# A minibinder on the strands of an Rv0428c-like SH3 domain

The binder covers a face of short strands and flanking loops, where valines, alanines and prolines lie among arginines and lysines. This surface belongs to a histone acetyltransferase Rv0428c-like SH3 domain-containing protein from Actinomycetes, and the sequence here may be just one domain of it.

Target: MSFLDDIEIGTRIVARYRVTGPLPLTDAVGNLLSRDRERISVETKRGVVTIGRADIVAAKEVPAPPRRRPQ

Starting minibinder, 85 residues: GNEEEEYYSVEDIIAVFDRLVKKVGKNPEILNDPFFDAKVLKRIIELMKKGEKLKAVRVFRRYARKMGMDVDDALAVLIAIIRDQ

Structure prediction before any mutation:
Amino acid sequence: MSFLDDIEIGTRIVARYRVTGPLPLTDAVGNLLSRDRERISVETKRGVVTIGRADIVAAKEVPAPPRRRPQ
Amino acid sequence: GNEEEEYYSVEDIIAVFDRLVKKVGKNPEILNDPFFDAKVLKRIIELMKKGEKLKAVRVFRRYARKMGMDVDDALAVLIAIIRDQ
Repeated sequence: MSFLDDIEIGTRIVARYRVTGPLPLTDAVGNLLSRDRERISVETKRGVVTIGRADIVAAKEVPAPPRRRPQ
Repeated sequence: GNEEEEYYSVEDIIAVFDRLVKKVGKNPEILNDPFFDAKVLKRIIELMKKGEKLKAVRVFRRYARKMGMDVDDALAVLIAIIRDQ
């Protein structure tokens, strides 16, 4: 939990969190846009996801994509 | 990343798998990380040890898509797991 308190806004993360439905856990990958005591927001490729901090079971910093490689 | 192209090549993915094999050999608790299914990681390691590198890539890509995750994002998560130990 201290990770989410200390990480800089704009850092790329993965957050695994509880959801309602047949698959009770899912992941959001993207840039940390904001946080407060109750929630975080993550900018993913599919849009911004707002996640309750109480629902987060794991979070980790992930590397930024590398520079585009010539093909 | 860039939605037009994948950022990680097949060779990049294989290099990460080589690192996974080495890291698990030193610290098998990496397999307990919550972000990846241990059975999938074990299958990838098994295939790498058999020299079936492209099969390992296909197993990884299938798992990423099953989880609704872009392959580049899934590889970024795996890299983070290896780095964190």

All structures and binding effects here are predicted by computer, not measured at the bench. Each round mutates the working design, meaning the best binder so far.

## The loop on the strands and the contacts around it

Round 1. Introducing F35D is predicted to lower binding sharply. The binder's Phe35 lies against target Val14, Arg16, Ala58, Ala59 and Lys60, and its backbone hydrogen bonds to Arg16. With aspartate there, no reliable complex emerges. Despite the basic neighbours, I suspect a charge is costly so near the nonpolar side chains. Phe35 stays.

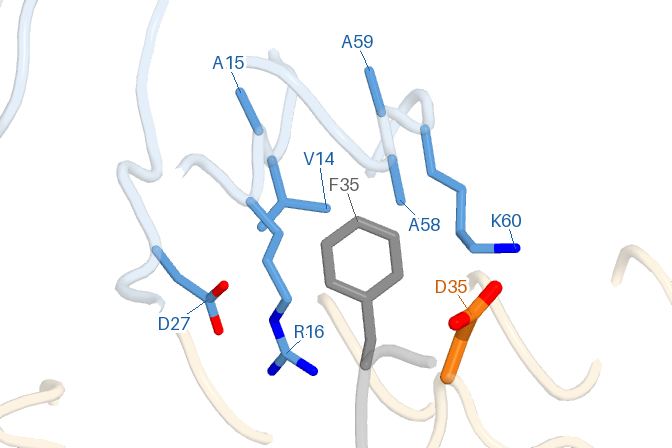
F35D laid onto the earlier pose, with the old side chain gray, the new one orange, and target residues including Val14, Arg16 and Lys60 blue. Each close-up shows one of several predicted models, with close polar atoms joined by dashes; the discussion ignores those that don't recur across predictions.

Round 2. E3V+D70R probably binds more loosely than the working design, as modelled. Binder Glu3 has no lasting contact with the target, whereas Asp70 forms a salt bridge with target Lys45. The variant cannot be placed with confidence, but an arginine facing that lysine is the likelier culprit. Both mutations are dropped.

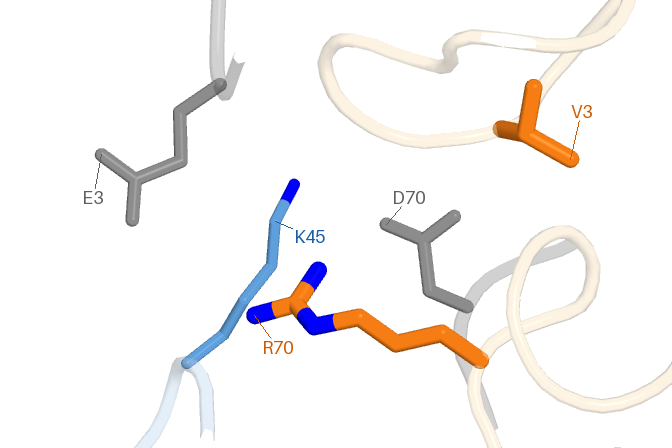
E3V+D70R, shown with target Lys45.

Round 3. Relative to the working design, E3D+A80V+D84A seems to disfavor complex formation in the prediction. Ala80, in the binder's fifth helix, rests on target Lys60 and Val62, and binder Asp84, in the tail beyond, pairs with that same lysine. Valine may crowd the first site and alanine cannot make the salt bridge, though the pose is too uncertain to separate these effects. None of the three is kept.

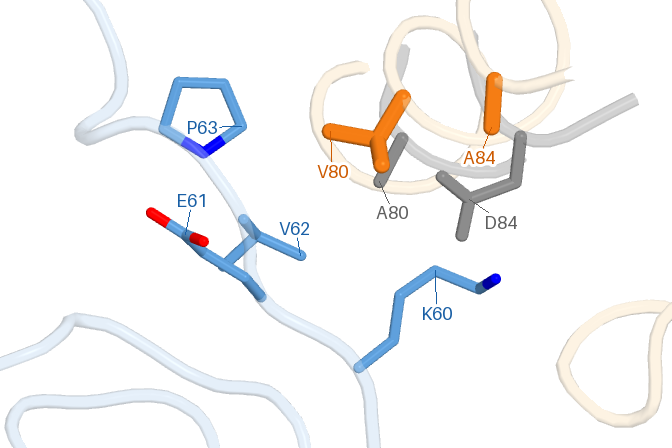
A80V+D84A beside target Lys60, Glu61, Val62 and Pro63.

Round 4. When G68Y+I79A enters the working design, predicted binding declines. The binder's loop residue Gly68 hydrogen bonds through its backbone to target Arg46, and Ile79 in the fifth helix leans on target Pro63. The variant has no convincing pose. Tyrosine might strain a loop shaped around glycine, while alanine offers the proline less surface. The pair is discarded.

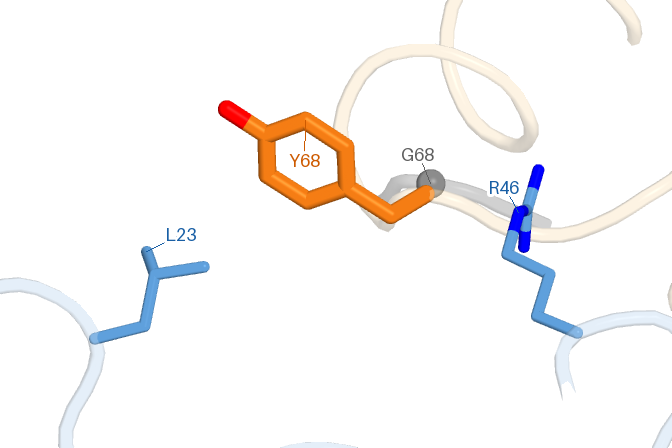
G68Y near target Leu23 and Arg46.

Round 5. Introducing Y7F+D12E+F35R is expected to lower binding greatly, and the working design stands. Binder Tyr7 sits on target Pro65 and Pro66, and binder Asp12 pairs with target Arg69. Both get conservative replacements, so suspicion falls on the new Arg35, which would bring a positive charge close to target Arg16 and Lys60. With no trustworthy pose, that remains an inference.

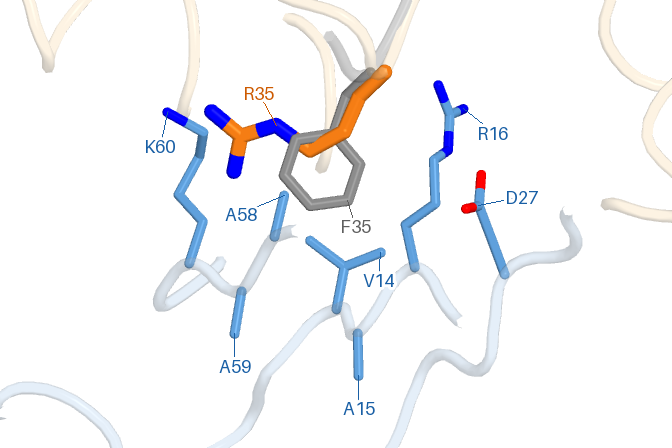
F35R laid onto the earlier pose, among target residues including Val14, Arg16, Asp27 and Lys60.

## Around the target's Lys60, Lys45 and Arg16

Round 6. F17L+D33S is probably tighter than the working design, by prediction, and both mutations are carried forward. Position 17, in the binder's first helix, makes no steady contact before or after, and Ser33 gives up the salt bridge from Asp33 to target Lys60.

The gains appear in the binder's fourth helix. Its Tyr63 now hydrogen bonds to target Arg16, and its Met67 settles on target Leu25 and pairs backbone to backbone with target Asp27. Meanwhile binder Phe35 and Ala80 lose their packing against target Arg16 and Lys60, respectively. The binder seems to reseat itself, but I cannot say which mutation is responsible.

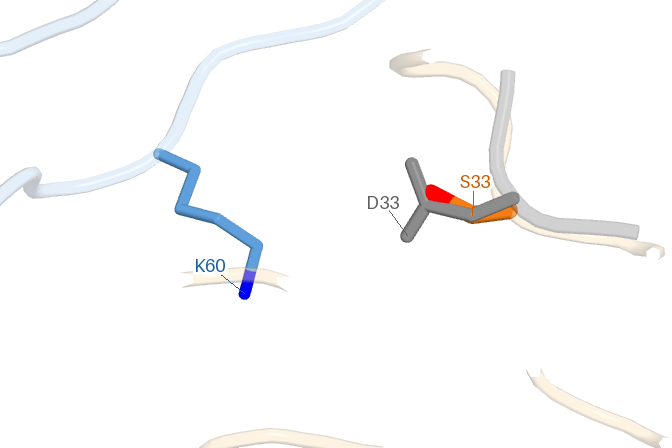
D33S beside target Lys60.

Round 7. Compared with the working design, D70Q appears to disfavor the modelled complex. Glutamine still lies against target Lys45 and hydrogen bonds to it, but the salt bridge is gone. This single mutation suggests that the charge itself matters in this binder loop, and Asp70 is retained.

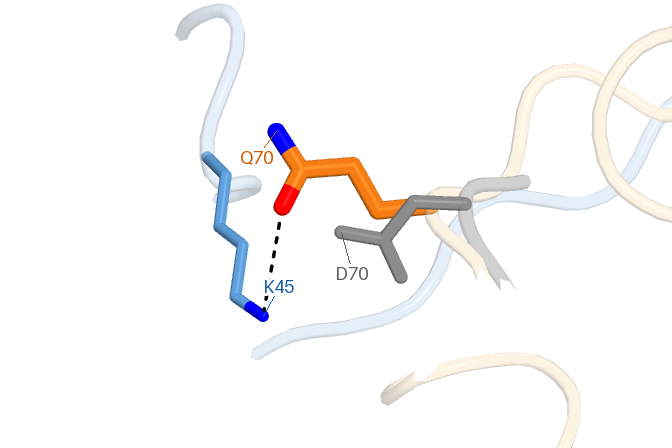
D70Q next to target Lys45.

Round 8. When F35Y+M67W is introduced, computed binding declines, and neither mutation is kept. Binder Tyr35 adds hydrogen bonds to the backbone of target Ala59 and Lys60. Binder Trp67 touches target Arg16 and Leu25 and hydrogen bonds to Asp27, but loses methionine's backbone pairing with that residue. Also lost are the bond from binder Tyr63 to target Arg16 and the contact of binder Met69 with target Val29. The bulky indole may disturb more than the new hydroxyl repays.

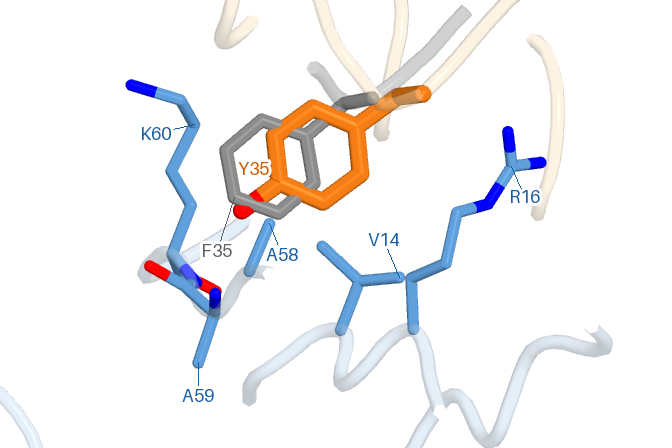
F35Y among target Val14, Arg16, Ala58, Ala59 and Lys60.

Round 9. Introducing Y7E+A76D+D84E is predicted to raise binding, and all three join the working design. In the fifth helix, Ala76 rests on target Pro63, whereas Asp76 lies along target Arg12 and forms a salt bridge with it. The longer Glu84 keeps the bridge to target Lys60 and adds packing there. Binder position 7 goes from grazing target Arg68 to having no steady partner.

Elsewhere, binder Val77 replaces Ala80 against target Val62, and binder Tyr8 leaves target Pro66. The new charge pair is an attractive explanation, although this round does not isolate it.

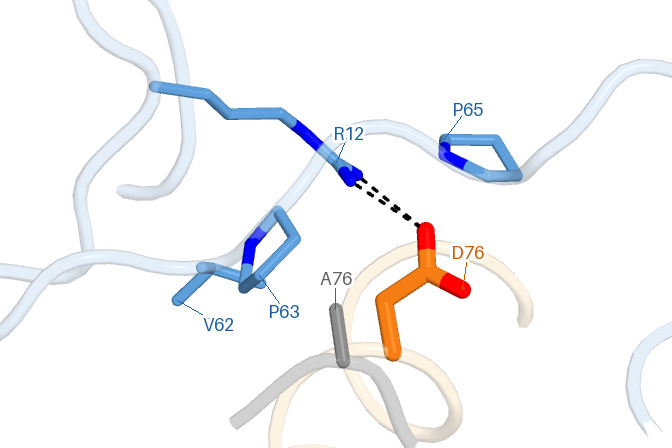
A76D with target Arg12, Val62, Pro63 and Pro65.

## The binder's loops beside Arg16 and Asp27 of the target

Round 10. D12A+F35Q+M69E is modelled as probably looser than the working design and is set aside. Binder position 12 is by now out of steady contact with either side chain. Gln35 keeps the backbone bond to target Arg16 and adds a bond to the backbone of target Ala58, while losing touch with Val14. The clearer liability is binder Glu69: methionine covers target Asp27 and Val29, whereas glutamate leaves the valine and puts a like charge beside the aspartate.

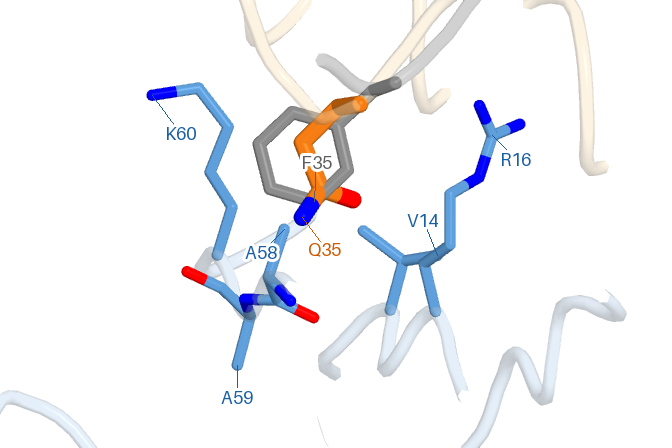
F35Q among target Val14, Arg16, Ala58, Ala59 and Lys60.

Round 11. Relative to the working design, P34E+G68N+D76W seems to disfavor the predicted complex strongly. Binder Pro34 touches target Ala58 and bonds through its backbone to target Arg16, while the backbone of binder Gly68 reaches target Arg46. Replacing proline and glycine could reshape both loops, and tryptophan at 76 cannot form the salt bridge to target Arg12. No dependable pose is available to apportion the loss, and all three are dropped.

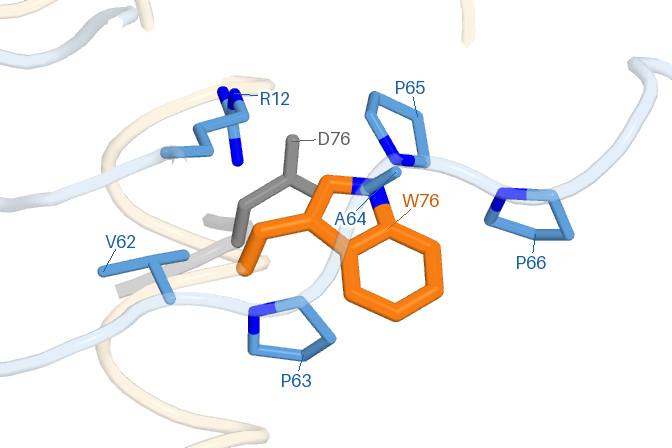
D76W with target Arg12 and the stretch from Val62 to Pro66.

Round 12. When D37N+E84S is introduced, expected binding falls. The binder's loop residue Asp37 forms a salt bridge with target Arg16, a contact that asparagine does not hold. Ser84 reduces the salt bridge and packing at target Lys60 to a hydrogen bond. Binder Phe35 regains packing on target Arg16, apparently too little compensation, so both acids stay.

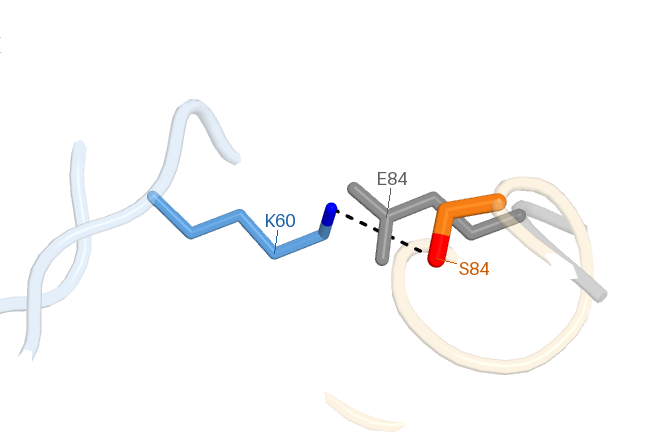
E84S beside target Lys60.

Round 13. Introducing F35W is predicted to lower binding by a wide margin, and it is not adopted. Tryptophan keeps the contacts of phenylalanine and spreads onto target Ala15 and Arg16, but the salt bridge from binder Asp37 to that arginine disappears. The larger ring plausibly gets in the way of the charge pair, so covering more surface need not help.

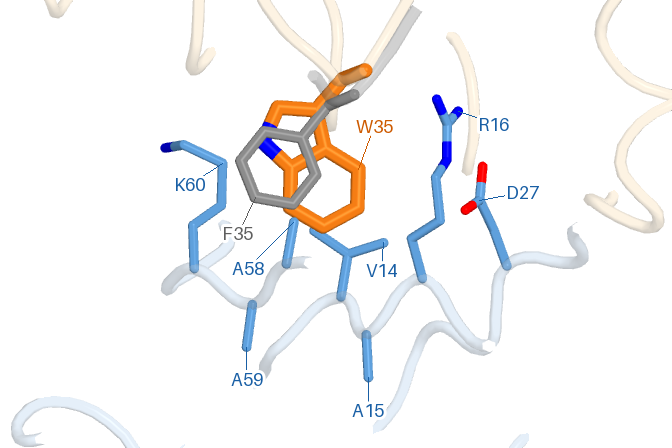
F35W among target residues including Val14, Ala15, Arg16 and Lys60.

Round 14. F35N is computed to be probably tighter than the working design and is carried forward. Asparagine keeps only the backbone hydrogen bond to target Arg16, surrendering the ring's packing on target Val14, Ala58, Ala59 and Lys60. Binder Ile81 now meets that lysine.

The ring is evidently dispensable. Perhaps a small, neutral side chain lets its neighbours settle without the charge that aspartate brought to the starting design, but the contacts alone do not fully explain the gain.

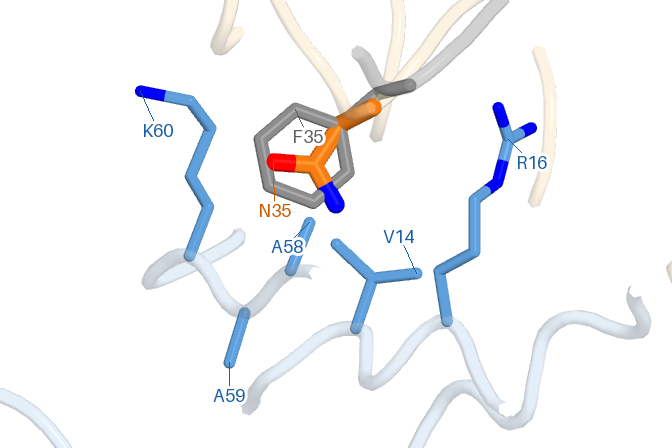
F35N with target Val14, Arg16, Ala58, Ala59 and Lys60.

## The binder's fourth and fifth helices

Round 15. Against the working design, E7D+D76V seems to disfavor complex formation in the model. Binder Glu7 only brushes target Arg69, and Asp7 has no steady partner. Val76 trades the salt bridge with target Arg12 for nonpolar contact with target Val62, Pro63 and Pro65. Other contacts shift, including a new bridge from binder Asp72 to target Lys45, without making up the difference. This supports the value of Asp76, and both mutations are discarded.

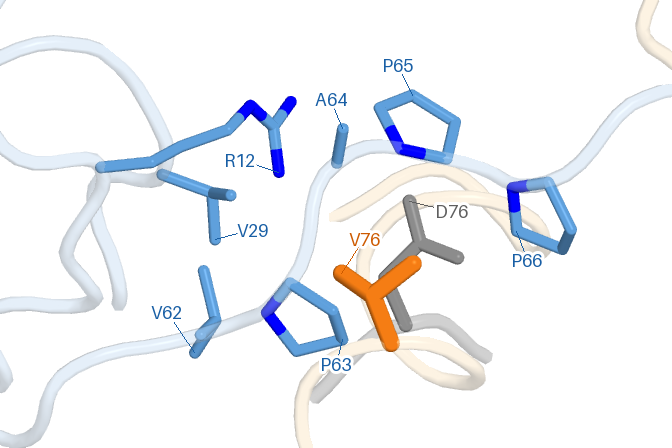
D76V with target residues including Arg12, Val62, Pro63 and Pro65.

Round 16. When M67R is introduced, predicted binding declines steeply. Arginine preserves the packing on target Leu25 and the backbone pairing with target Asp27, and even adds hydrogen bonds along that strand. However, its charge lands close to target Arg16. Repulsion is the natural reading, and Met67 stays.

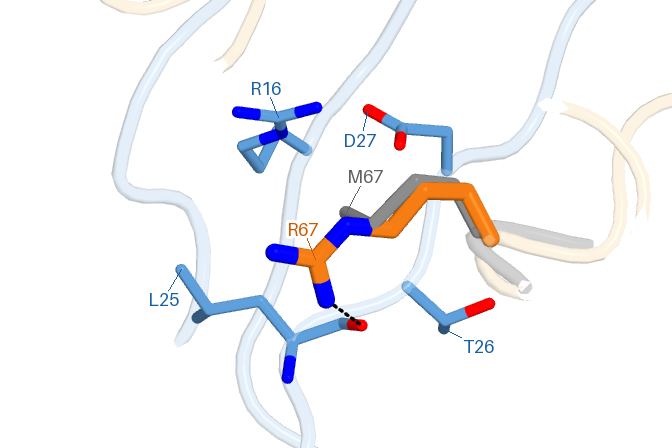
M67R beside target Arg16, Leu25, Thr26 and Asp27.

Round 17. Introducing D73Y is expected to lower binding severely. From the fifth helix, binder Asp73 forms salt bridges with target Arg12 and Lys45 while resting on target Val29. The tyrosine variant finds no credible pose, presumably because a large neutral ring neither fits there nor balances those charges. Asp73 is retained.

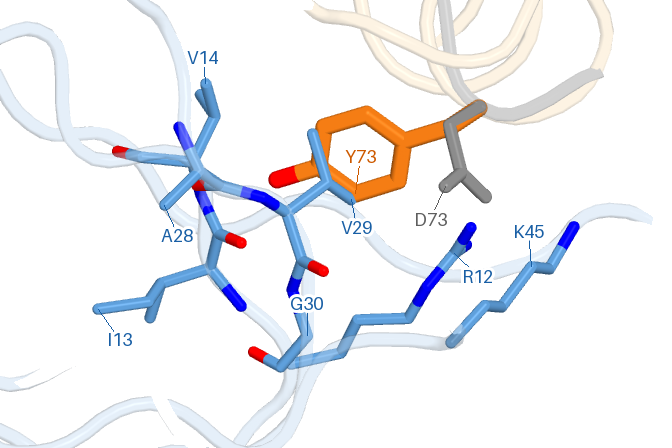
D73Y laid onto the earlier pose, with target residues including Arg12, Val14, Val29 and Lys45.

## The interface as a whole

The best design is the one from round 14, carrying Y7E+F17L+D33S+F35N+A76D+D84E. It is predicted to bind far better than the start, and its interface is modelled with confidence.

Final minibinder: GNEEEEEYSVEDIIAVLDRLVKKVGKNPEILNSPNFDAKVLKRIIELMKKGEKLKAVRVFRRYARKMGMDVDDALDVLIAIIREQ

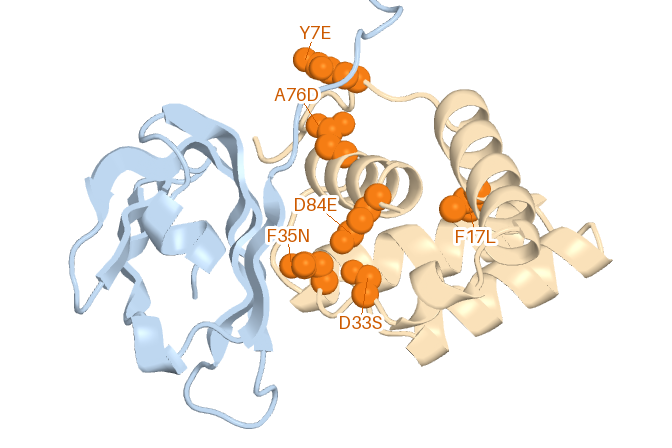
The final complex, with the target pale blue, the binder pale orange and the side chains that differ from the start as orange spheres.

The predictions favor acids placed against this target's basic side chains: binder Asp70 at target Lys45, Asp73 between target Lys45 and Arg12, Asp76 at target Arg12, Asp37 at target Arg16 and Glu84 at target Lys60. Single mutations support positions 70 and 73, while the case for the others rests on combined changes.

Between these charge pairs, the favored design has moderately sized nonpolar side chains. Binder Met67 and Met69 lie along the target strand from Leu25 to Val29, with Met67 paired to its backbone. Binder Val77 covers target Val14 and Val62, and binder Ile81 meets target Lys60. Target Arg16 is further held by binder Tyr63 and the backbone of binder positions 34 and 35, with small, neutral asparagine the best residue tried at 35.

The predictions argue against a charge or a tryptophan at binder position 35, arginine at 67, and loss of the acid at 70 or 73. Less certainly, they disfavor extra bulk at 67, replacing Gly68, and an acid at 69 facing target Asp27. On this surface, added contacts are not predicted to make up for a lost key salt bridge or for like charges brought together.